Antibody side chains at the surface of a DUF4279 protein

An arginine in a loop of the target was the most distinctive residue of this site, ringed by acidic, polar and aromatic side chains from the antibody. The target was a DUF4279 domain-containing protein from Pseudomonadota, and the binder was an antibody Fv. Every structure and every change in binding described here was predicted, and none was measured.

Target sequence: MITTVNQDDCLDYFVVVHGIDPQTYERMAVHFECRRGGVRPTDQSRFISIPVTVGTLGSTLAWVKTELNGRHYELHLIVSVATNLSWGEVLIPAQIALLAGQAEAAIKIVFQLKRT

Starting design: VH: QVQLQQSDAELVKPGASVKISCKASGYTSTKYVIHWVKQKPEQGLEWIGYISRKSGKTKYNEKFKGKATLTADKSSSTAYMQLNSLTSEDSAVYFCKMSPDDYWGQGTTLTVSS VL: DIVMTQSQKFMSTSLGNRVSVTCKASQNINDFLAWFQQKPGQSPKTLIYSASYRYSGVPDRFTGSGSGTDFTLTINNVQSEDLAEYFCQQDFSEEDTFGGGTKLEIK

Predicted structure:
């Protein structure tokens, strides 16, 4: 789905949700086996990072949108690109851009140097 | 309240193996990832790996592949780390940590001495 | 592997001062950075997650900042109970890694 022009590039994906209630946080943590999250001390609202793959990105965005329907939240799709070149391209298919927009997700692309 | 209770300190001889436990209590087992961290005296923290209790998925720091084996028992809410072929370099305090909520165990001191 | 570097191993300050602990990542980790406090003989405690958000029960005088590769933990109005070692940690990759630590002494 999301691709680069270099076969040696490494792609990682995360869906990060901020401003969720404790019950929703627990459901996401269990459902996705999340490794990263946090608790805001003032209102007990939480953030959670959901690891995704090329094959699970669409269904994850759809699940999160459905789970959070009618709630206030902030959603980021993070695409990390590790490359050994000084240039590159990231192709985001229209279908993924549509799903992100429907879920009100910002797309954040993170570039980094692949050294070894 | 969630508590991670680790097994007692161990004094073992070089070449032996040890199995350190980390039991979650006071809350549901809905937190599925347990990390293990090594801390030698006067040194920093070194990540060993994690185990997902839901799927059994593990990930290891390359440095600890072959040294550490992570397992979990869902029915007892207990995660285990086995350390093999112990040397004096394995003497440290070992912590378990739950994710995504950050609860830390109290630490288990391992002393490897001839 | 992602290397986390805390260039200051030891820092000394006075009560009421402002101190900044720095951490550098060997690659862009976005905001996937946490700060931990460890007092002598105790387990680490989470201070900051996602580079800048305070964990439950952490005083307002602890402030995290930065993104990408350069991160800072700032302690304003340093108190005697802030005598501890401070570690950064990335969780961007599946292999979590820690900085070498910075010991804060209060004189």
């Amino acid at each position: 789905m999301i691709t680069t022009v270099n076969q040696d590039d490494c792609l990682d994906y995360f869906v990060v949700v901020h401003g969720i209630d404790p019950q929703t946080y627990e459901r996401m943590a269990v459902h996705f086996e999340c490794r990263r999250g946090g608790v805001r001390p003032t209102d007990q609202s939480r953030f959670i990072s959901i690891p995704v793959t090329v094959g699970t990105l669409g269904s994850t965005l759809a699940w999160v949108k459905t789970e959070l329907n009618g709630r206030h939240y902030e959603l980021h799709l993070i695409v990390s690109v590790a490359t050994n070149l000084s240039w590159g391209e990231v192709l985001i298919p229209a279908q993924i851009a549509l799903l992100a927009g429907q879920a009100e997700a910002a797309i954040k692309i993170v570039f980094q140097l692949k050294r070894t | 309240q969630v508590q991670l209770q680790q097994s007692d300190a161990e004094l073992v001889k070089p070449g032996a193996s040890v199995k350190i436990s980390c039991k979650a209590s006071g809350y549901t087992s809905t937190k599925y990832v347990i990390h293990w961290v090594k801390q030698k005296p006067e040194q920093g923290l070194e990540w060993i790996g994690y185990i997902s209790r839901k799927s059994g998925k593990t990930k290891y720091n390359e440095k600890f592949k072959g040294k550490a084996t992570l397992t979990a028992d869902k029915s007892s809410s207990t995660a285990y780390m086995q350390l093999n072929s112990l040397t004096s370099e394995d003497s440290a305090v070992y912590f378990c940590k739950m994710s995504p909520d950050d609860y830390w165990g109290q630490g288990t001191t391992l002393t490897v001495s001839s | 592997d992602i290397v986390m570097t805390q260039s200051q191993k030891f820092m000394s300050t006075s009560l009421g001062n402002r101190v900044s602990v720095t951490c550098k990542a060997s690659q862009n980790i976005n905001d996937f950075l946490a700060w931990f406090q460890q007092k002598p003989g105790q387990s680490p405690k989470t201070l900051i997650y996602s580079a800048s958000y305070r964990y439950s029960g952490v005083p307002d005088r602890f402030t995290g900042s930065g993104s990408g590769t350069d991160f800072t933990l700032t302690i304003n109005n340093v108190q005697s109970e802030d005598l501890a070692e401070y570690f950064c940690q990335q969780d961007f990759s599946e292999e979590d890694t820690f900085g070498g630590g910075t010991k804060l002494e209060i004189k």

Numbering runs sequentially along each chain, not by an antibody scheme, and binder residues are marked heavy or light. In the starting model that arginine, target R36, formed salt bridges with light D31 and D91, hydrogen-bonded to light S50 and lay against light F32 and heavy P100. The heavy chain also covered target Y25, E33 and R35, while light-chain rings met target F14 and F47. Each trial was made on the best design so far, called the baseline, and compared with it.

1. Replacing K with R at heavy position 54, in CDR-H2, gave a predicted loss. The lysine had hydrogen-bonded to the backbone of target H31 and rested against target E33. Arginine kept the positive charge, but the variant could not be placed reliably, so its contacts offered no explanation.

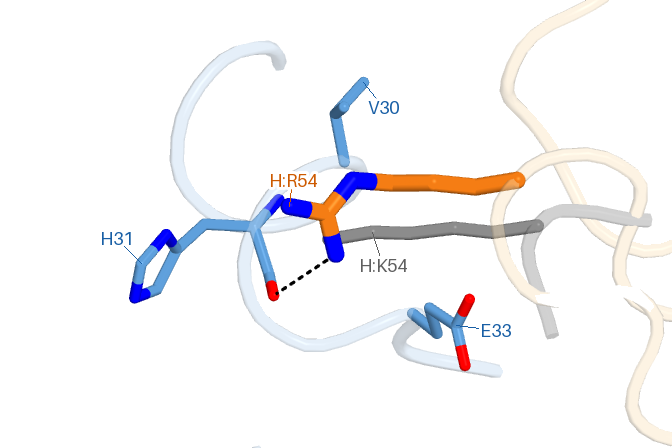
K to R at heavy position 54 near target V30, H31 and E33, with the old side chain gray, the new one orange and target residues blue. In every panel, a dashed line is a polar contact in that particular model; the text counts only contacts that most of the models share.

2. With D to Q at heavy position 101, in CDR-H3, the modelled interaction got much weaker. The aspartate had touched target Y25 and hydrogen-bonded to it. No dependable pose emerged for glutamine, which is longer and uncharged; a short acid may better suit this spot near target R46.

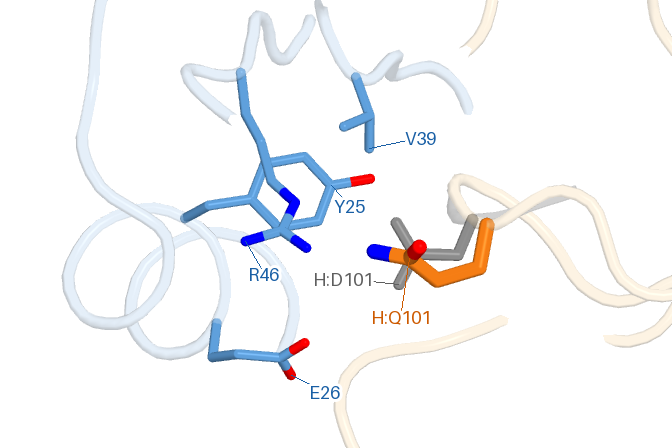
D to Q at heavy position 101, with target Y25, E26, V39 and R46.

3. Y to F at heavy position 27, S to G at heavy 55, D to S at light 31 and S to V at light 50 were together computed to be strongly unfavorable. Heavy Y27 had only grazed target E26, but heavy S55 had hydrogen-bonded to target E33, and both light residues had held target R36. Stripping a charge and hydroxyl groups from these charged partners was a plausible cause, though the new arrangement was uncertain and no replacement was isolated.

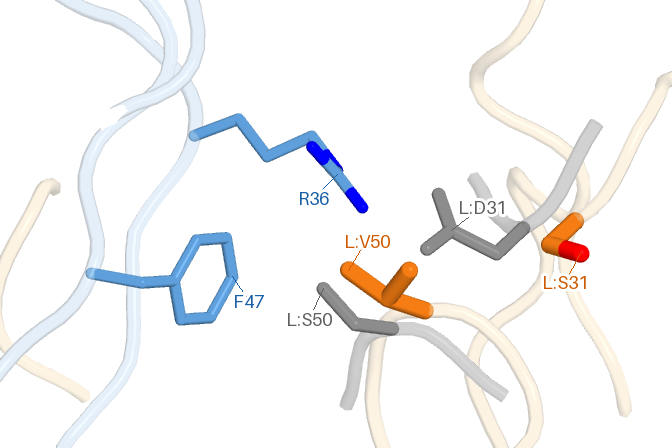
S to V at light position 50 and D to S at light 31, with target R36 and F47.

4. Combining Y to F at heavy position 27, S to G at heavy 99, Y to K at light 55 and E to G at light 94 brought a large predicted loss. Heavy S99 had lain against target R35. Light E94 had just brushed that arginine, as heavy Y27 had target E26, and light Y55 had no lasting contact. The glycines may have loosened both CDR3 loops, but there was no trustworthy structure to confirm it.

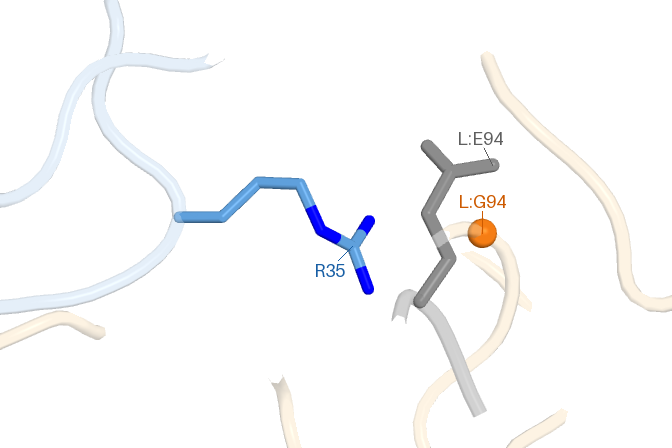
E to G at light position 94, with target R35.

5. D to G at light position 96, in CDR-L3, was expected to hurt badly. The aspartate had only skimmed target R35, and the variant's placement was unresolved, so contacts did not account for the size of the effect. Longer-range attraction to the arginine, or support for the loop's shape, may have mattered.

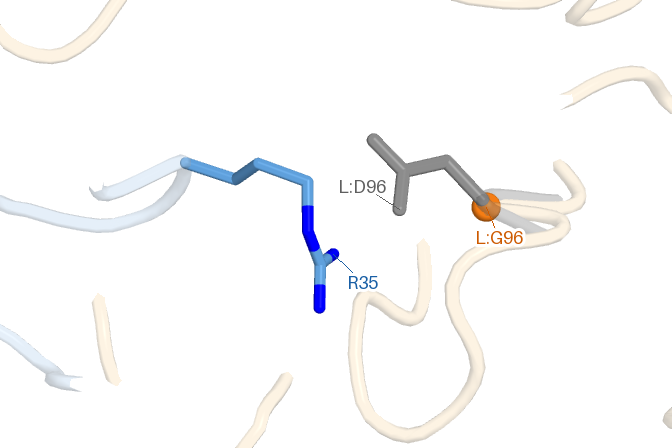
D to G at light position 96, with target R35.

6. Y to H at light position 55, in CDR-L2, weakened the modelled interaction. The tyrosine had made no consistent contact with the target, and the histidine variant gave no reliable pose, which left the result unexplained.

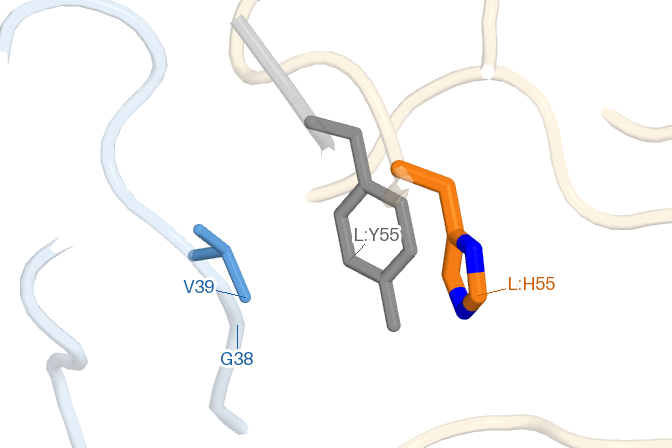
Y to H at light position 55, with target G38 and V39.

7. Y to F at light position 49, a framework site, was computed to be unfavorable. The tyrosine had packed against target G38 and F47 and hydrogen-bonded to the backbone of target V39. Phenylalanine keeps the ring but lacks the hydroxyl, so that bond was the likely cost, although the variant's geometry remained in doubt.

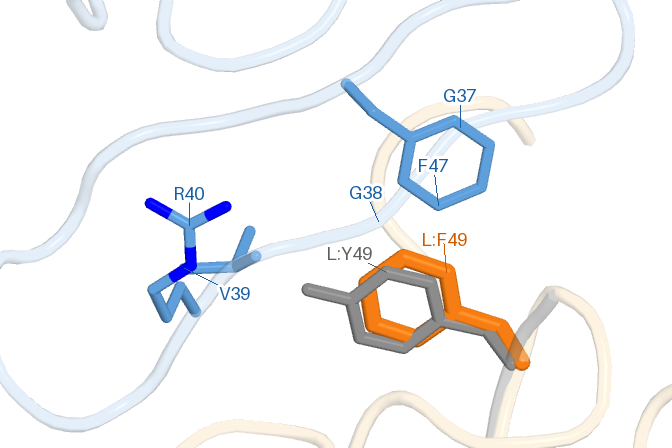
Y to F at light position 49, with target G37, G38, V39, R40 and F47.

8. S to G at heavy position 52, in CDR-H2, produced a predicted gain and entered the baseline. Serine had hydrogen-bonded to target E33, which glycine hardly reached. However, the backbone of heavy K54 now bonded to that glutamate, and heavy D101 gained a salt bridge with target R46. Removing the side chain may have let the glutamate settle against the loop's backbone, repaying the lost bond.

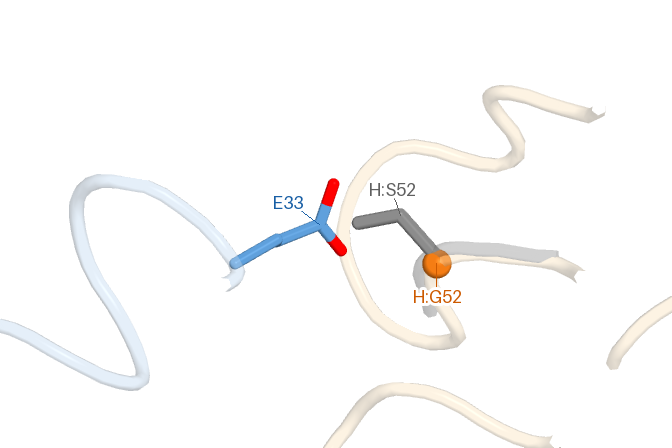
S to G at heavy position 52, with target E33.

9. T to R at heavy position 30, P to G at heavy 100, S to T at light 50 and Y to G at light 53 made the modelled interaction far weaker. Heavy T30 had no stable partner, but heavy P100 had fitted against target A29, C34, R35 and R36. Light S50 had bonded to target R36, and light Y53 had covered target P41 and F47. Exchanging rings for glycine probably sacrificed packing and rigidity, though the pose was uncertain and the effects could not be separated.

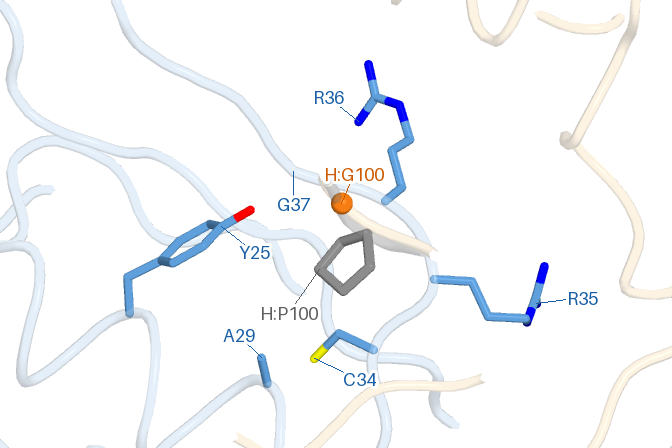
P to G at heavy position 100, with target Y25, A29, C34, R35, R36 and G37.

10. Y to S at heavy position 50, R to F at heavy 53, K to I at heavy 54 and S to W at light 50 were jointly expected to hurt severely. Heavy Y50 had supported target R35, heavy R53 had grazed target E33, and heavy K54 had contacted target V30 and E33. No convincing complex was obtained. Tryptophan may have crowded target R36 where the small light S50 had hydrogen-bonded, but any of the replacements could have contributed.

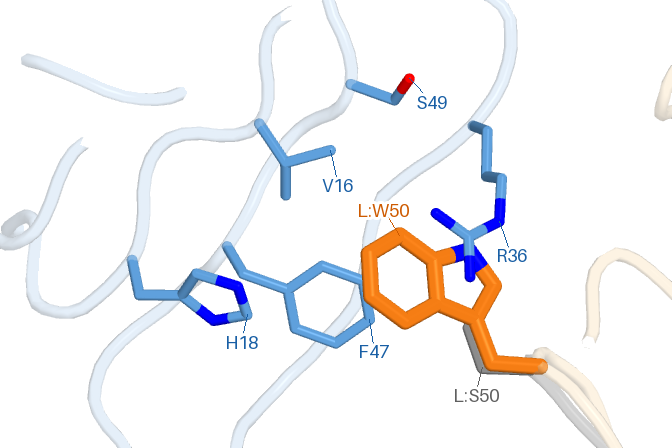
S to W at light position 50, with target V16, H18, R36, F47 and S49.

11. For F to M at light position 92, in CDR-L3, the prediction was a loss. Phenylalanine had leaned on target F14, whereas methionine met target Q112. Light F32 also lost target F14, and light D31 and S50 lost their bonds to target R36. New contacts with target Y25, V110 and F111 apparently did not compensate, suggesting that the ring helped seat neighboring light-chain residues.

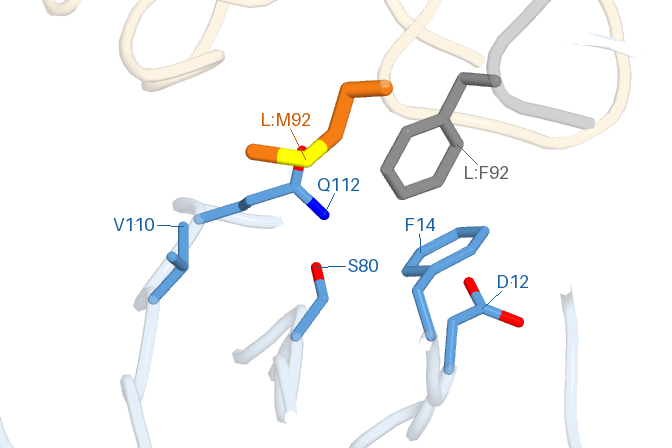
F to M at light position 92, with target D12, F14, S80, V110 and Q112.

12. E to S at light position 95, in CDR-L3, left predicted binding about the same, and the baseline kept its glutamate. Neither side chain engaged the target steadily, consistent with a charge that contributed little.

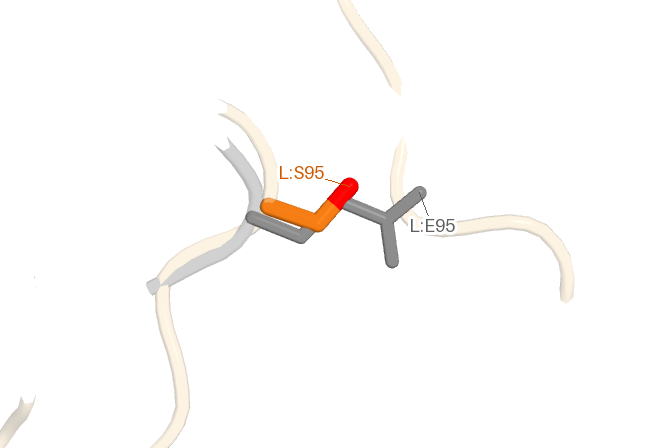
E to S at light position 95, with no target residue near enough to draw.

13. S to A at heavy position 29, Y to R at heavy 32, K to R at heavy 54 and N to I at light 28 were computed to be favorable, and all were carried forward. Heavy R32 formed a salt bridge with target E26, whereas the baseline's tyrosine had no steady contact. Heavy R54 kept the backbone bond to target E33 and hydrogen-bonded to the backbones of target V30 and H31. Light I28 still touched target Q112, now bonding through its own backbone, and heavy 29 stayed out of contact. Elsewhere, heavy H35 reached target R35 and heavy P100 left target C34. The new charge pair was a plausible contributor but was never isolated. Since heavy R54 alone had been unfavorable in trial 1, it either depended on its surroundings or was offset by its companions.

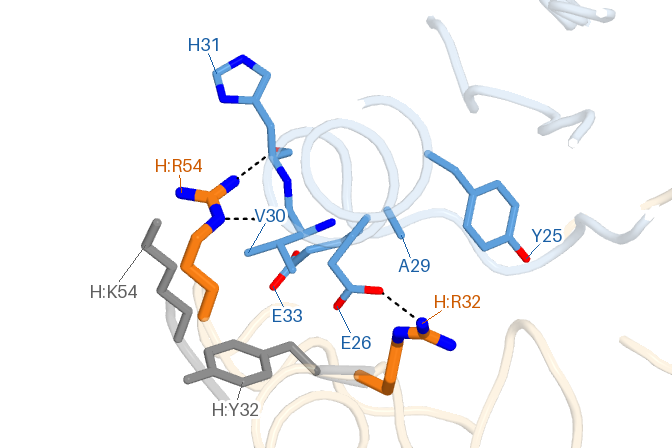
K to R at heavy position 54 and Y to R at heavy 32, with target Y25, E26, A29, V30, H31 and E33.

14. With F to Y at light position 92, the modelled interaction got stronger, and this variant became the baseline. Phenylalanine had touched target F14 and S80. Tyrosine stayed on target F14 while packing against and hydrogen-bonding to target D12. Light N30 also gained a bond to target S80, and heavy P100 reached target G37. Unlike methionine, tyrosine preserved the ring, and its hydroxyl probably helped by pairing with the nearby acid.

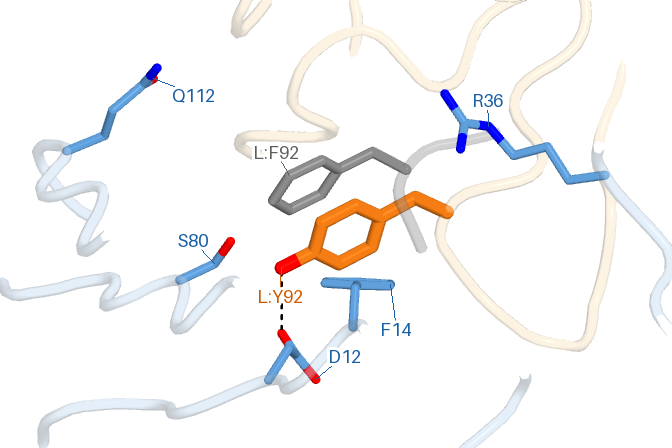
F to Y at light position 92, with target D12, F14, R36, S80 and Q112.

15. R to L at heavy position 32, Y to W at heavy 50, Y to K at light 53 and Y to S at light 92 led to a large predicted loss. Heavy L32 touched target A29 but gave up the salt bridge to target E26, while heavy W50 still lay against target R35. Light K53 lost hold of target P41 and F47, and light S92 of target D12 and F14. Heavy-chain contacts with target E33, R35 and G37 also thinned. Lost aromatic packing and charge pairing may both have contributed, in unknown shares.

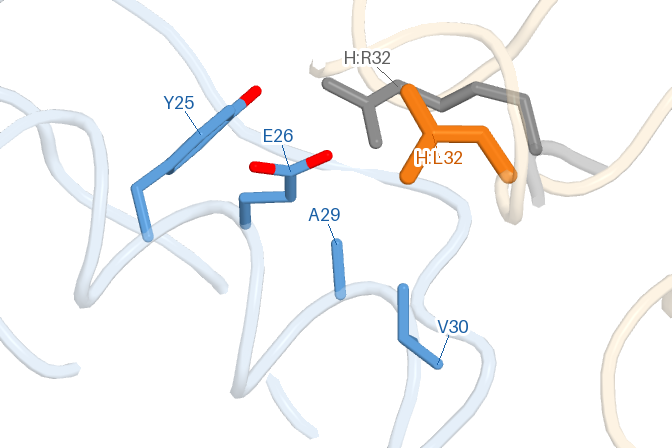
R to L at heavy position 32, with target Y25, E26, A29 and V30.

The best design overall came from trial 14, with a confidently modelled interface and a large predicted gain over the start. It carried heavy A29, R32, G52 and R54, together with light I28 and Y92.

Final design: VH: QVQLQQSDAELVKPGASVKISCKASGYTATKRVIHWVKQKPEQGLEWIGYIGRRSGKTKYNEKFKGKATLTADKSSSTAYMQLNSLTSEDSAVYFCKMSPDDYWGQGTTLTVSS VL: DIVMTQSQKFMSTSLGNRVSVTCKASQIINDFLAWFQQKPGQSPKTLIYSASYRYSGVPDRFTGSGSGTDFTLTINNVQSEDLAEYFCQQDYSEEDTFGGGTKLEIK

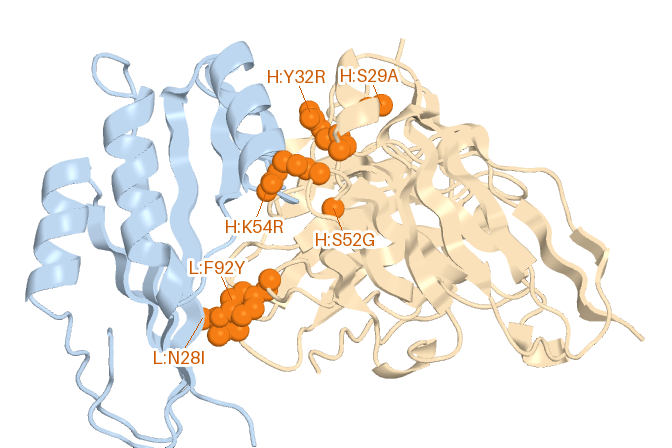
The whole final complex, with the target pale blue, the binder pale orange and side chains that differ from the start as orange spheres.

The predictions favored a binder that met this target's charges with complementary partners: light D31 and D91 and a small hydroxyl at light 50 around target R36, heavy D101 between target Y25 and R46, and heavy R32 opposite target E26. Around target E33 they favored glycine at heavy 52, with hydrogen bonds supplied by heavy S55 and the loop's backbone. Rings provided much of the packing, with heavy Y50 and P100 along the target's arginine loop, light Y49 and Y53 on target F47, and light F32 and Y92 on target F14. Tyrosine was preferred to phenylalanine at light 49 and 92, where its hydroxyl had a partner.

Single replacements supported the preferences at heavy 52 and 101 and light 49 and 92; the others rested on modelled contacts or grouped changes. The predictions argued against removing the acid at heavy 101, giving up the ring at light 92, or disturbing several partners of target R36 at once. They also favored keeping light Y55 and D96, even though those residues made little direct contact with the target.